The binder covered a surface of the Omegavirus minor tail protein where an extended N-terminal segment runs into a helix, beside the ends of two other helices. Hydrophobic side chains lie there among charged ones and exposed backbone. The binder was a nanobody, numbered here sequentially along its chain. All structures and effects on binding were computed by a predictive model, and none was measured.

Target: MSELGQKLIPFKYIQDRIVELAKEQPWRKSIGAYFISGQPECIIGHVLADIGVGADGTRLVNKNGVPTSSVSHLADTFDWNEFGVQTPTRRQIGWVQVVQSRQDCGDAWGEAVKRAGRR

Starting nanobody: QVQLVESGGALVQPGGSLRLSCAASGFTSSSGIMSWYRQAPGKEREWVAAIGLKRGFRSYEDSVKGRFTISRDDARNTVYLQMNSLKPEDTAVYYCARYLRESGTTYNYWGQGTQVTVSS

Co-folded model of the target and the binder:
């Protein structure tokens, strides 16, 4: 198991991408959807598209193959290993969940990441 | 047949520069993540940098950020690692790796590695 985890890229990649998107478009606001019309919409949707998740991810699945519709739980339930990314720690999950929650409450991307605090 | 081939490793003085190449062949997909890893003598293999093949996003391990740059040339199906301001602690065998998902299966491919030695 530890050897397998060493071959996957760190979850840092995901967090770095979120921060980059928020720096590039700090004013941007998103509705609570990962994809609209096959295009990534929210900040998490853009990260999912970057690592190869399908454009119509209206039926995202967790590690057990069960569809998940909960945006606030995606970081915990998504099968990151299937896309070459190490399983996140509880702290990393919490950080992503704050970003997602603030975005869904109407914060612009820059503010959402700022409120999530240190990674 | 799927293959990753690293090249460009050499002996270089501290402060010098090198560019590593990872040529990919046999892949039918242009998606996934390509990464560089390194393994120094007596140490565990560690991640260095990654680039997303669809949108080109780049991420780096903290100790190399600002000194190393990962990039790609889609026409040549090649990923590069430009290494500047090299230090003796950068001495390692450097490996490229590709992660991709096809038909519900995740594939993990590795190259054979290229030796980088930074020494006076």
């Amino acid at each position: 198991m530890s050897e397998l985890g060493q071959k996957l890229i760190p979850f840092k990649y995901i967090q770095d991408r979120i921060v980059e998107l928020a720096k590039e478009q700090p004013w941007r606001k998103s509705i609570g959807a990962y994809f609209i019309s096959g295009q990534p919409e929210c900040i998490i949707g853009h990260v999912l598209a970057d690592i190869g998740v399908g454009a119509d991810g209206t039926r995202l699945v967790n590690k057990n193959g069960v569809p998940t519709s909960s945006v606030s739980h995606l970081a915990d339930t998504f099968d990151w290993n299937e896309f070459g990314v190490q399983t996140p720690t509880r702290r990393q999950i919490g950080w992503v969940q704050v970003v997602q929650s603030r975005q869904d409450c109407g914060d612009a991307w820059g503010e959402a990441v700022k409120r999530a605090g240190r990674r | 047949q799927v293959q990753l081939v690293e090249s460009g490793g050499a002996l270089v003085q501290p402060g010098g520069s090198l560019r590593l190449s990872c040529a990919a062949s046999g892949f039918t997909s242009s998606s996934g993540i390509m990464s560089w890893y390194r393994q120094a003598p007596g140490k565990e293999r560690e991640w260095v940098a990654a680039i997303g093949l669809k949108r080109g996003f780049r991420s780096y391990e903290d100790s190399v950020k600002g000194r190393f740059t990962i990039s790609r040339d889609d026409a040549r199906n090649t990923v590069y690692l430009q290494m500047n301001s090299l230090k003796p602690e950068d001495t390692a065998v450097y490996y490229c790796a590709r992660y991709l998902r096809e038909s519900g299966t995740t594939y993990n491919y590795w190259g054979q590695g290229t030796q980088v030695t930074v020494s006076s």

At the outset, the nanobody's CDR2 lay along the target helix bearing Tyr13, its framework met the stretch from Lys7 to Lys12, and its CDR3 reached Glu82 to Gly84. Each round made replacements in the working design, the best so far, and was judged against it.

## Round 1: positions 54 and 57

K54Y with F57Y gave a poorer predicted binder. Binder Lys54 had only grazed target Ala49, whereas Phe57 had rested across the target's Tyr13, Asp16, Arg17 and Glu20. The variant could not be placed reliably, so its contacts offered no explanation.

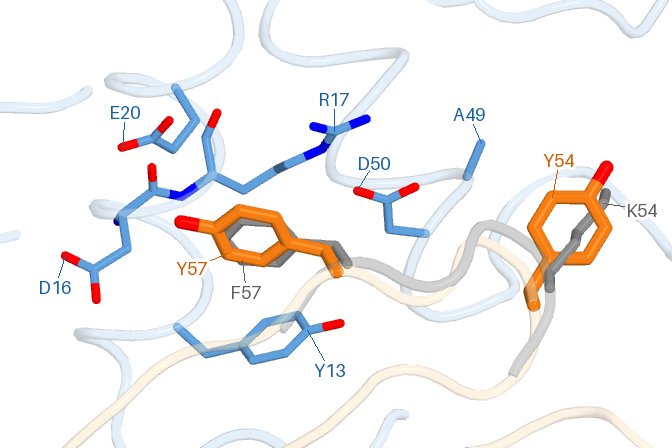
F57Y and K54Y, with old side chains gray, new ones orange, and target residues including Tyr13, Glu20 and Ala49 blue. Dashes in these pictures mark polar contacts in a single prediction; some don't hold up in repeat predictions, and the text doesn't count them.

## Round 2: positions 50 and 59

The predicted effect of A50K with S59Y was strongly negative. Both original residues had fitted against target Tyr13, and the serine had hydrogen-bonded to target Asp16. No dependable pose emerged, perhaps because this snug site lacked room for larger side chains.

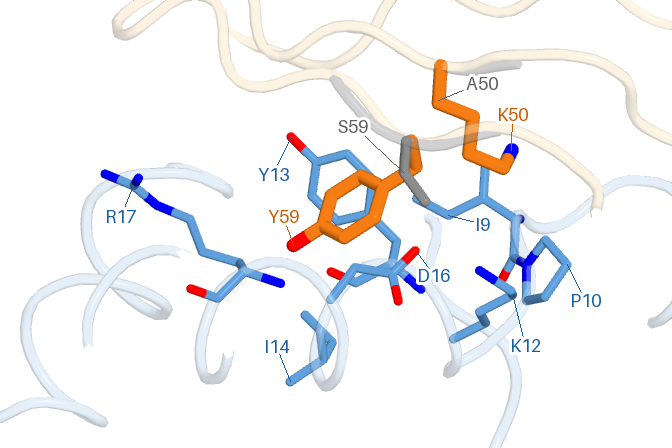
S59Y and A50K laid onto the earlier pose, near target Lys12, Tyr13 and Asp16.

## Round 3: positions 50 and 101

Combining A50V and R101G had a negative predicted effect. Valine added bulk beside target Tyr13, while glycine removed a side chain that had touched target Phe83 and formed a salt bridge with Glu82. The new pose was uncertain, and either change could have been responsible.

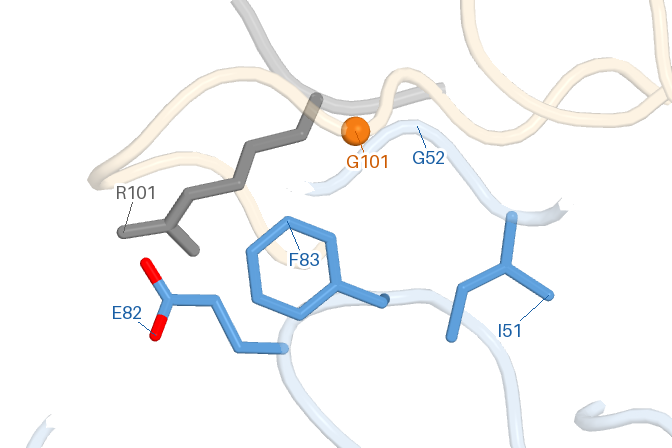
R101G beside target Ile51, Gly52, Glu82 and Phe83.

## Round 4: positions 35 and 52

With S35D and G52Q, the nanobody was a poorer predicted binder. Its Ser35 had brushed target Ile9, and its Gly52 backbone had hydrogen-bonded to target Tyr13. A charge near the hydrophobic isoleucine may have been costly, but there was no trustworthy pose to confirm this.

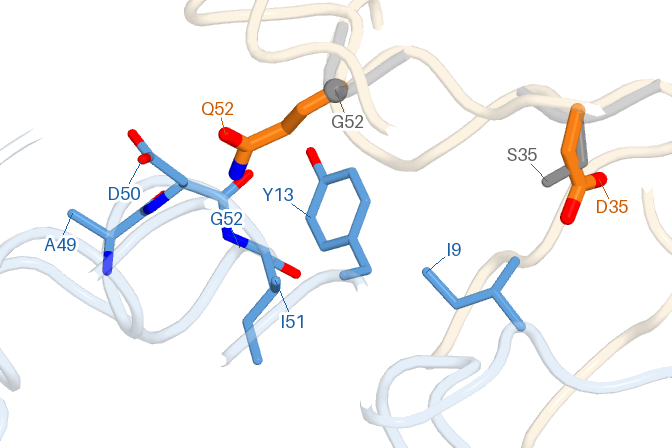
G52Q and S35D laid onto the earlier pose, near target Ile9, Tyr13 and Asp50.

## Round 5: position 57

F57K alone had a strongly negative predicted effect. The ring that had spanned the target helix from Tyr13 to Glu20 was gone, and the pose became uncertain. The target's nearby Asp16 and Glu20 might seem to invite lysine, but a broad packing surface apparently mattered more than charge.

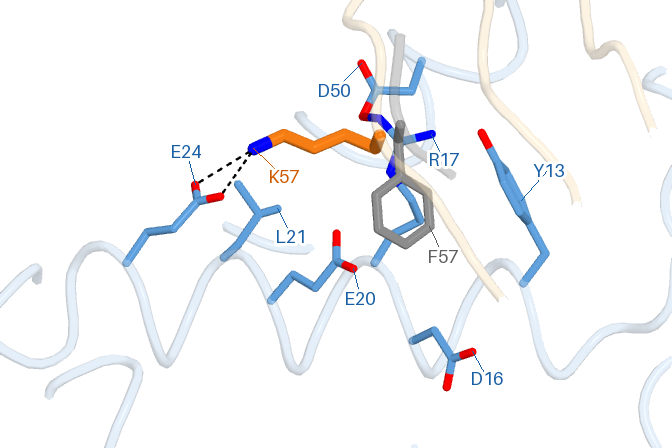
F57K against target Tyr13, Asp16, Arg17 and Glu20.

## Round 6: position 57

F57M yielded a poorer predicted binder. Methionine kept a hydrophobic group for the target helix and cost less than lysine, yet gave no reliable placement. A flexible chain seemed an incomplete substitute for a flat, rigid ring.

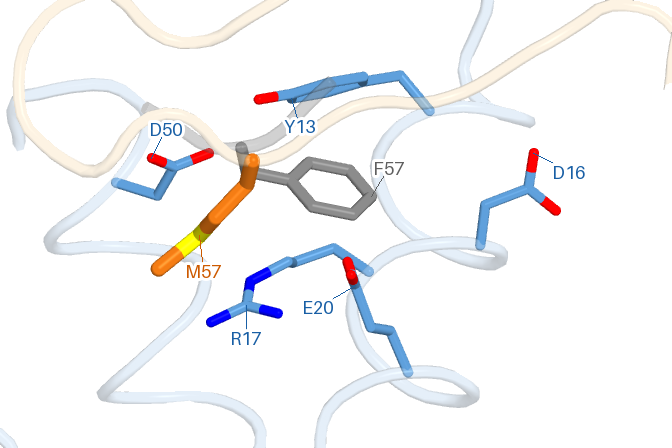
F57M against target Tyr13, Asp16, Arg17 and Glu20.

## Round 7: positions 58 and 103

R58K with S103G gave a better predicted binder, which became the working design. Neither position touched the target consistently before or after, so the contacts did not explain the gain.

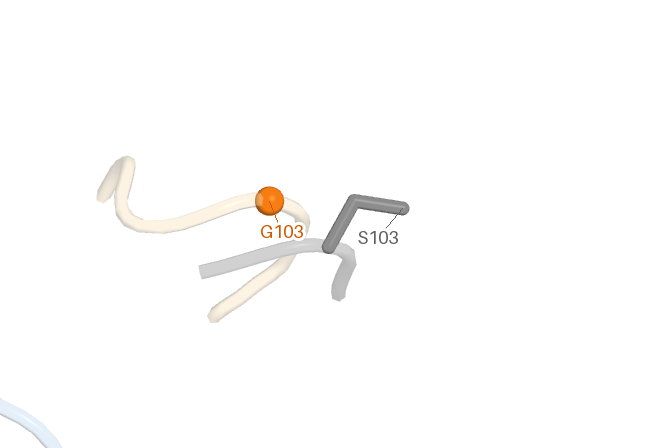
S103G, with no target residue close enough to draw.

## Round 8: positions 35 and 99

For S35R with Y99F, the predicted effect was strongly negative. Binder Tyr99 had lain against the target's Leu8, Phe83 and Gly84 and hydrogen-bonded to the Phe83 backbone. Losing its hydroxyl, or crowding arginine beside target Ile9, might explain why the variant found no clear pose.

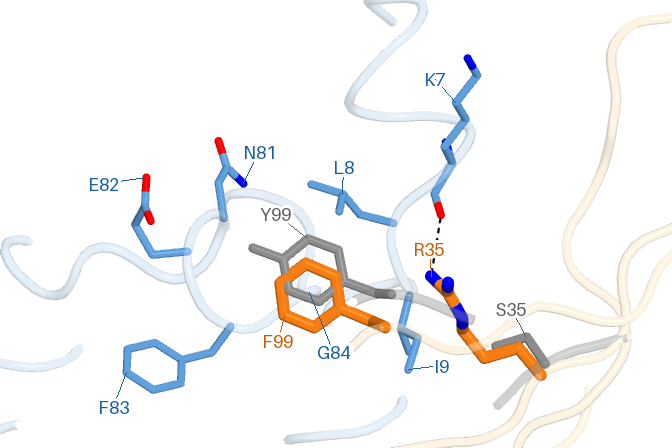
Y99F and S35R near target Leu8, Ile9, Phe83 and Gly84.

## Round 9: position 54

The predicted effect of K54R was neutral, and the working design kept lysine. Arginine settled against target Ala49, where lysine had only skimmed Ala49 and Asp50. Closer contact here apparently added little.

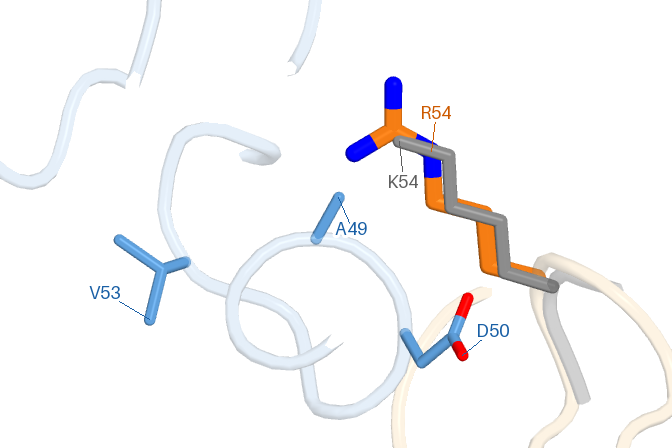
K54R near target Ala49, Asp50 and Val53.

## Round 10: position 99

Y99D made a much poorer predicted binder, with no dependable pose. A short, charged aspartate probably could not reproduce the tyrosine's packing against target Leu8 and Phe83, and would be costly to strip of water in such surroundings.

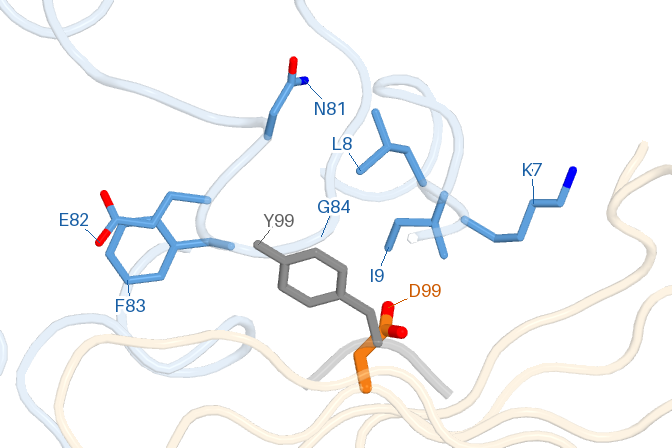
Y99D near target Leu8, Phe83 and Gly84.

## Round 11: position 106

T106I had a strongly positive predicted effect and was carried forward. In the preceding working design, threonine had made only glancing contact with target Gln6, Asn81 and Glu82. Isoleucine instead packed against target Phe83, a plausible gain from matching two nonpolar side chains.

Elsewhere, binder Tyr37 and Ala97 closed onto target Leu8, binder Tyr99 exchanged packing with target Gly84 for Ile51, and binder Trp110 left target Lys7. The benefit may therefore have come from a wider tightening of hydrophobic contact.

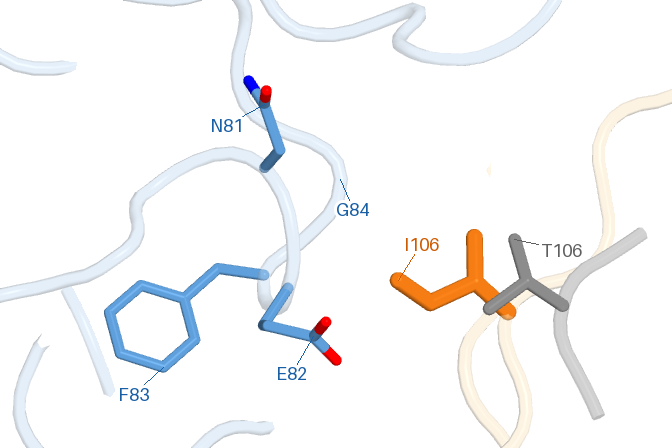
T106I near target Glu82 and Phe83, with the old binder laid onto the new pose.

## Round 12: positions 54 and 108

K54R with N108Y produced a poorer predicted binder. Arginine gained a salt bridge to target Asp50, where lysine had lacked a steady partner. Binder Asn108 had hydrogen-bonded to the target's Gln6 backbone and touched Leu8; tyrosine lay against target Lys7 instead, and binder Tyr37 and Ala97 lost their packing with Leu8. Since K54R had earlier been neutral, N108Y was the likelier cause.

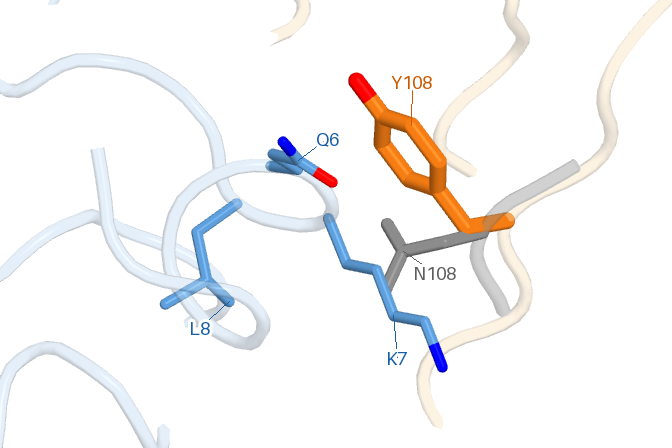
N108Y beside target Gln6, Lys7 and Leu8.

## Round 13: positions 103 and 106

Together, G103R and I106T had a strongly negative predicted effect. Binder position 103 still made no lasting contact. Threonine hydrogen-bonded to the target's Glu82 backbone but gave up isoleucine's contact with Phe83, and packing around target Leu8 loosened. Undoing round 11 probably accounted for much of the loss.

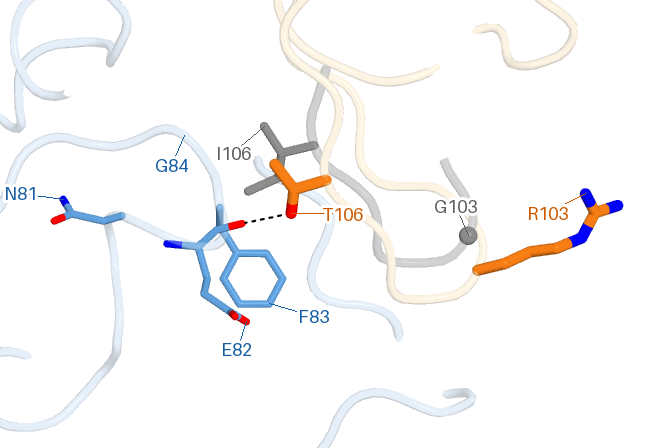
I106T and G103R, with target Asn81, Glu82, Phe83 and Gly84.

## Round 14: positions 57 and 108

The variant carrying F57H and N108F was a much poorer predicted binder. Histidine retained the helix contacts and added hydrogen bonds to target Glu20 and the Arg17 backbone. Binder Phe108 met target Lys7 in place of Gln6 and Leu8, and other packing against Leu8 fell away. The two contributions could not be separated.

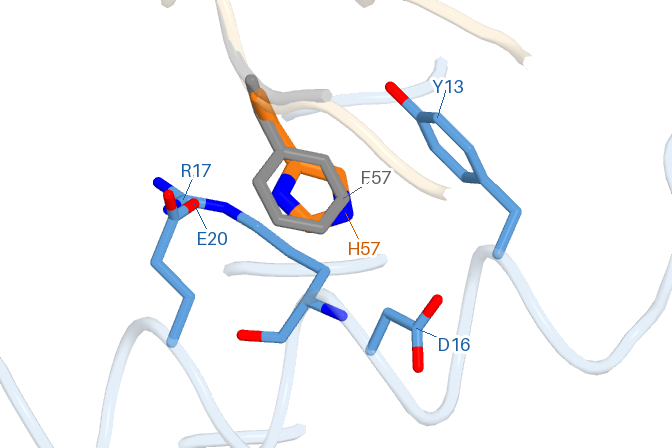
F57H against target Tyr13, Asp16, Arg17 and Glu20.

## Round 15: positions 57 and 98

Pairing F57H with R98I had a strongly negative predicted effect. Histidine made the same hydrogen bonds, while binder position 98 lost its faint contact with target Leu8. Binder Tyr99 and Asn108 gained contact with target Lys7 as packing around Leu8 thinned. New hydrogen bonds replace ones made with water, which may be why they rescued neither histidine variant.

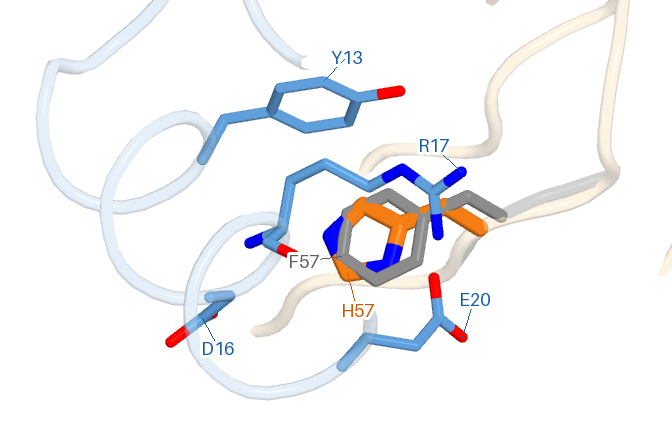
F57H beside target Tyr13, Asp16, Arg17 and Glu20.

## Round 16: positions 98 and 104

R98S and G104Y made the nanobody a poorer predicted binder. Serine lost arginine's light touch on target Leu8, and tyrosine merely brushed target Thr58 and Arg59, as glycine had Asp56. The pose shifted, and new contacts elsewhere apparently failed to offset reduced packing with target Leu8, Lys12 and Tyr13.

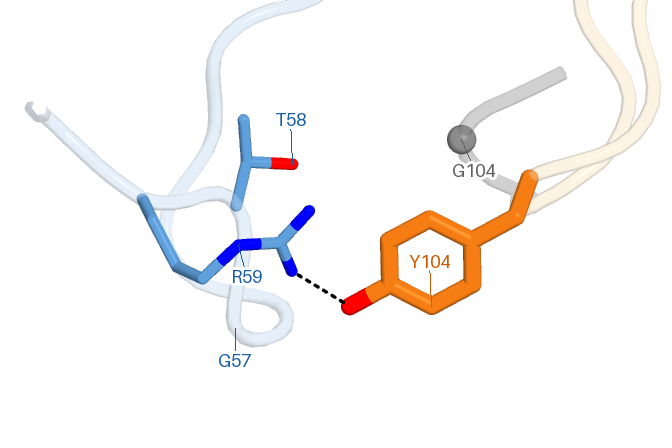
G104Y near target Gly57, Thr58 and Arg59.

## Round 17: positions 106 and 108

The predicted effect of I106T with N108L was strongly negative. Threonine again traded target Phe83 for a hydrogen bond to the Glu82 backbone. Leucine, whose side chain cannot hydrogen-bond, left target Gln6 and Leu8 for Lys7, as both aromatic replacements had. Both changes plausibly eroded the hydrophobic packing.

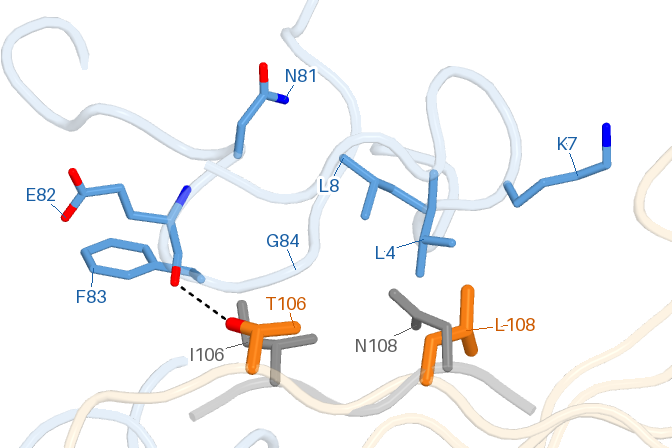
N108L and I106T near target Lys7, Leu8, Glu82 and Phe83.

## Round 18: positions 52 and 55

G52N with R55S produced a better predicted binder, and both entered the working design. Where glycine had by now only grazed target Tyr13, asparagine hydrogen-bonded to it and to the side chain and backbone of target Asp50. Binder Ile33 also gained packing with target Ile51.

Binder Arg55 had formed a salt bridge with Asp50 but sat near the like charge of target Arg17; serine only skimmed both. The gain could have reflected the new hydrogen bonds, relief of repulsion, or both.

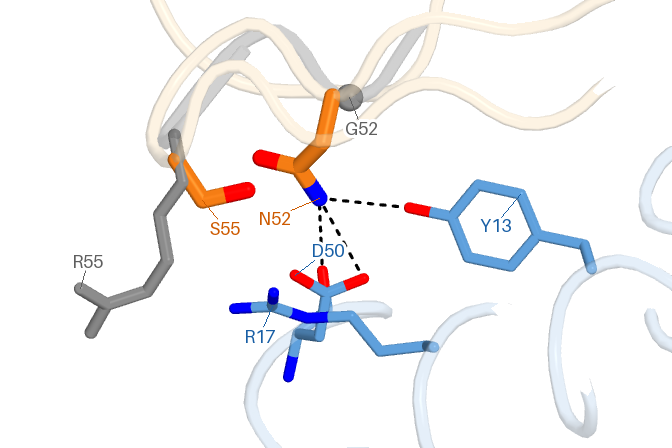
G52N and R55S beside target Tyr13, Arg17 and Asp50.

## Round 19: positions 57 and 106

F57R with I106L gave a much poorer predicted binder. The original side chains had covered the target's Tyr13 helix and Phe83, respectively, and the variant could not be placed reliably. Arginine recalled the lysine of round 5, although leucine's different shape may also have mattered.

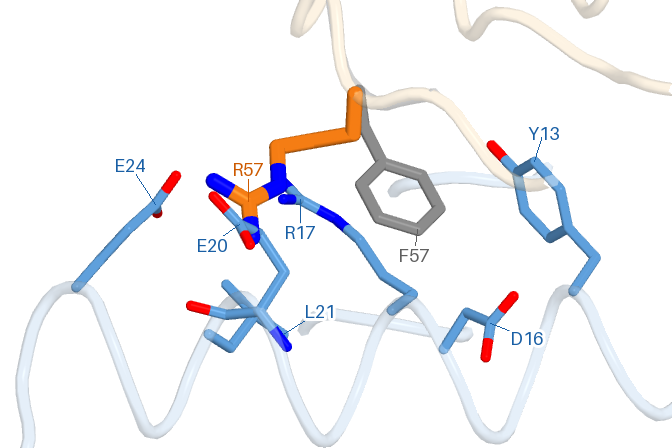
F57R laid onto the earlier pose, near target Tyr13, Asp16, Arg17 and Glu20.

## The resulting design

The best design came from round 18. It carried G52N, R55S, R58K, S103G and T106I, and was a much better predicted binder than the start, with a confidently modelled interface.

Final nanobody: QVQLVESGGALVQPGGSLRLSCAASGFTSSSGIMSWYRQAPGKEREWVAAINLKSGFKSYEDSVKGRFTISRDDARNTVYLQMNSLKPEDTAVYYCARYLREGGTIYNYWGQGTQVTVSS

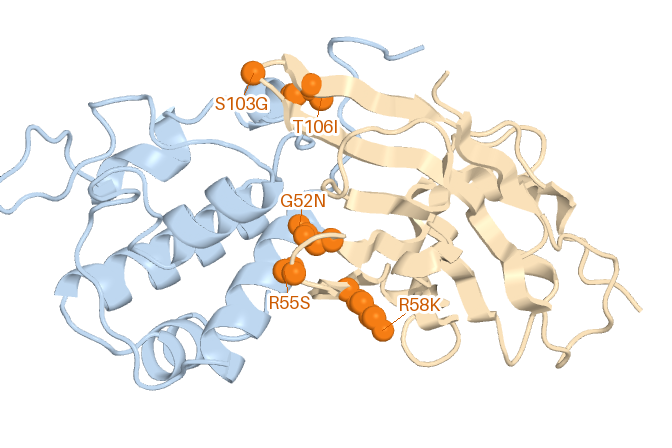
The final complex, with target pale blue, binder pale orange, and side chains that differ from the start as orange spheres.

## What the predictions favored

The predictions favored nonpolar cover for the target's Leu8, Ile9, Ile51 and Phe83. The binder supplied it through Ile33, Tyr37, Ala97, Tyr99, Trp110 and Ile106, the last being the clearest single gain. Beside this patch, binder Asn108 offered a compact polar partner for the target's Gln6 backbone.

Along the target's Tyr13 helix, they favored a nonpolar aromatic ring at binder position 57, small residues at 50 and 59, and hydrogen-bonding Asn52 together with Ser55. The framework's Trp47, Tyr60 and Asp62 held target Lys12, but were never varied.

The clearest things to avoid were lysine or methionine at binder position 57, aspartate at 99 and a return to threonine at 106. Charge at 35, bulk at 50 or 59, larger hydrophobic residues at 108 and loss of Arg98 were also disfavored, though only in paired replacements. Added hydrogen bonds or salt bridges did not improve predicted binding in any variant that lost packing around target Leu8.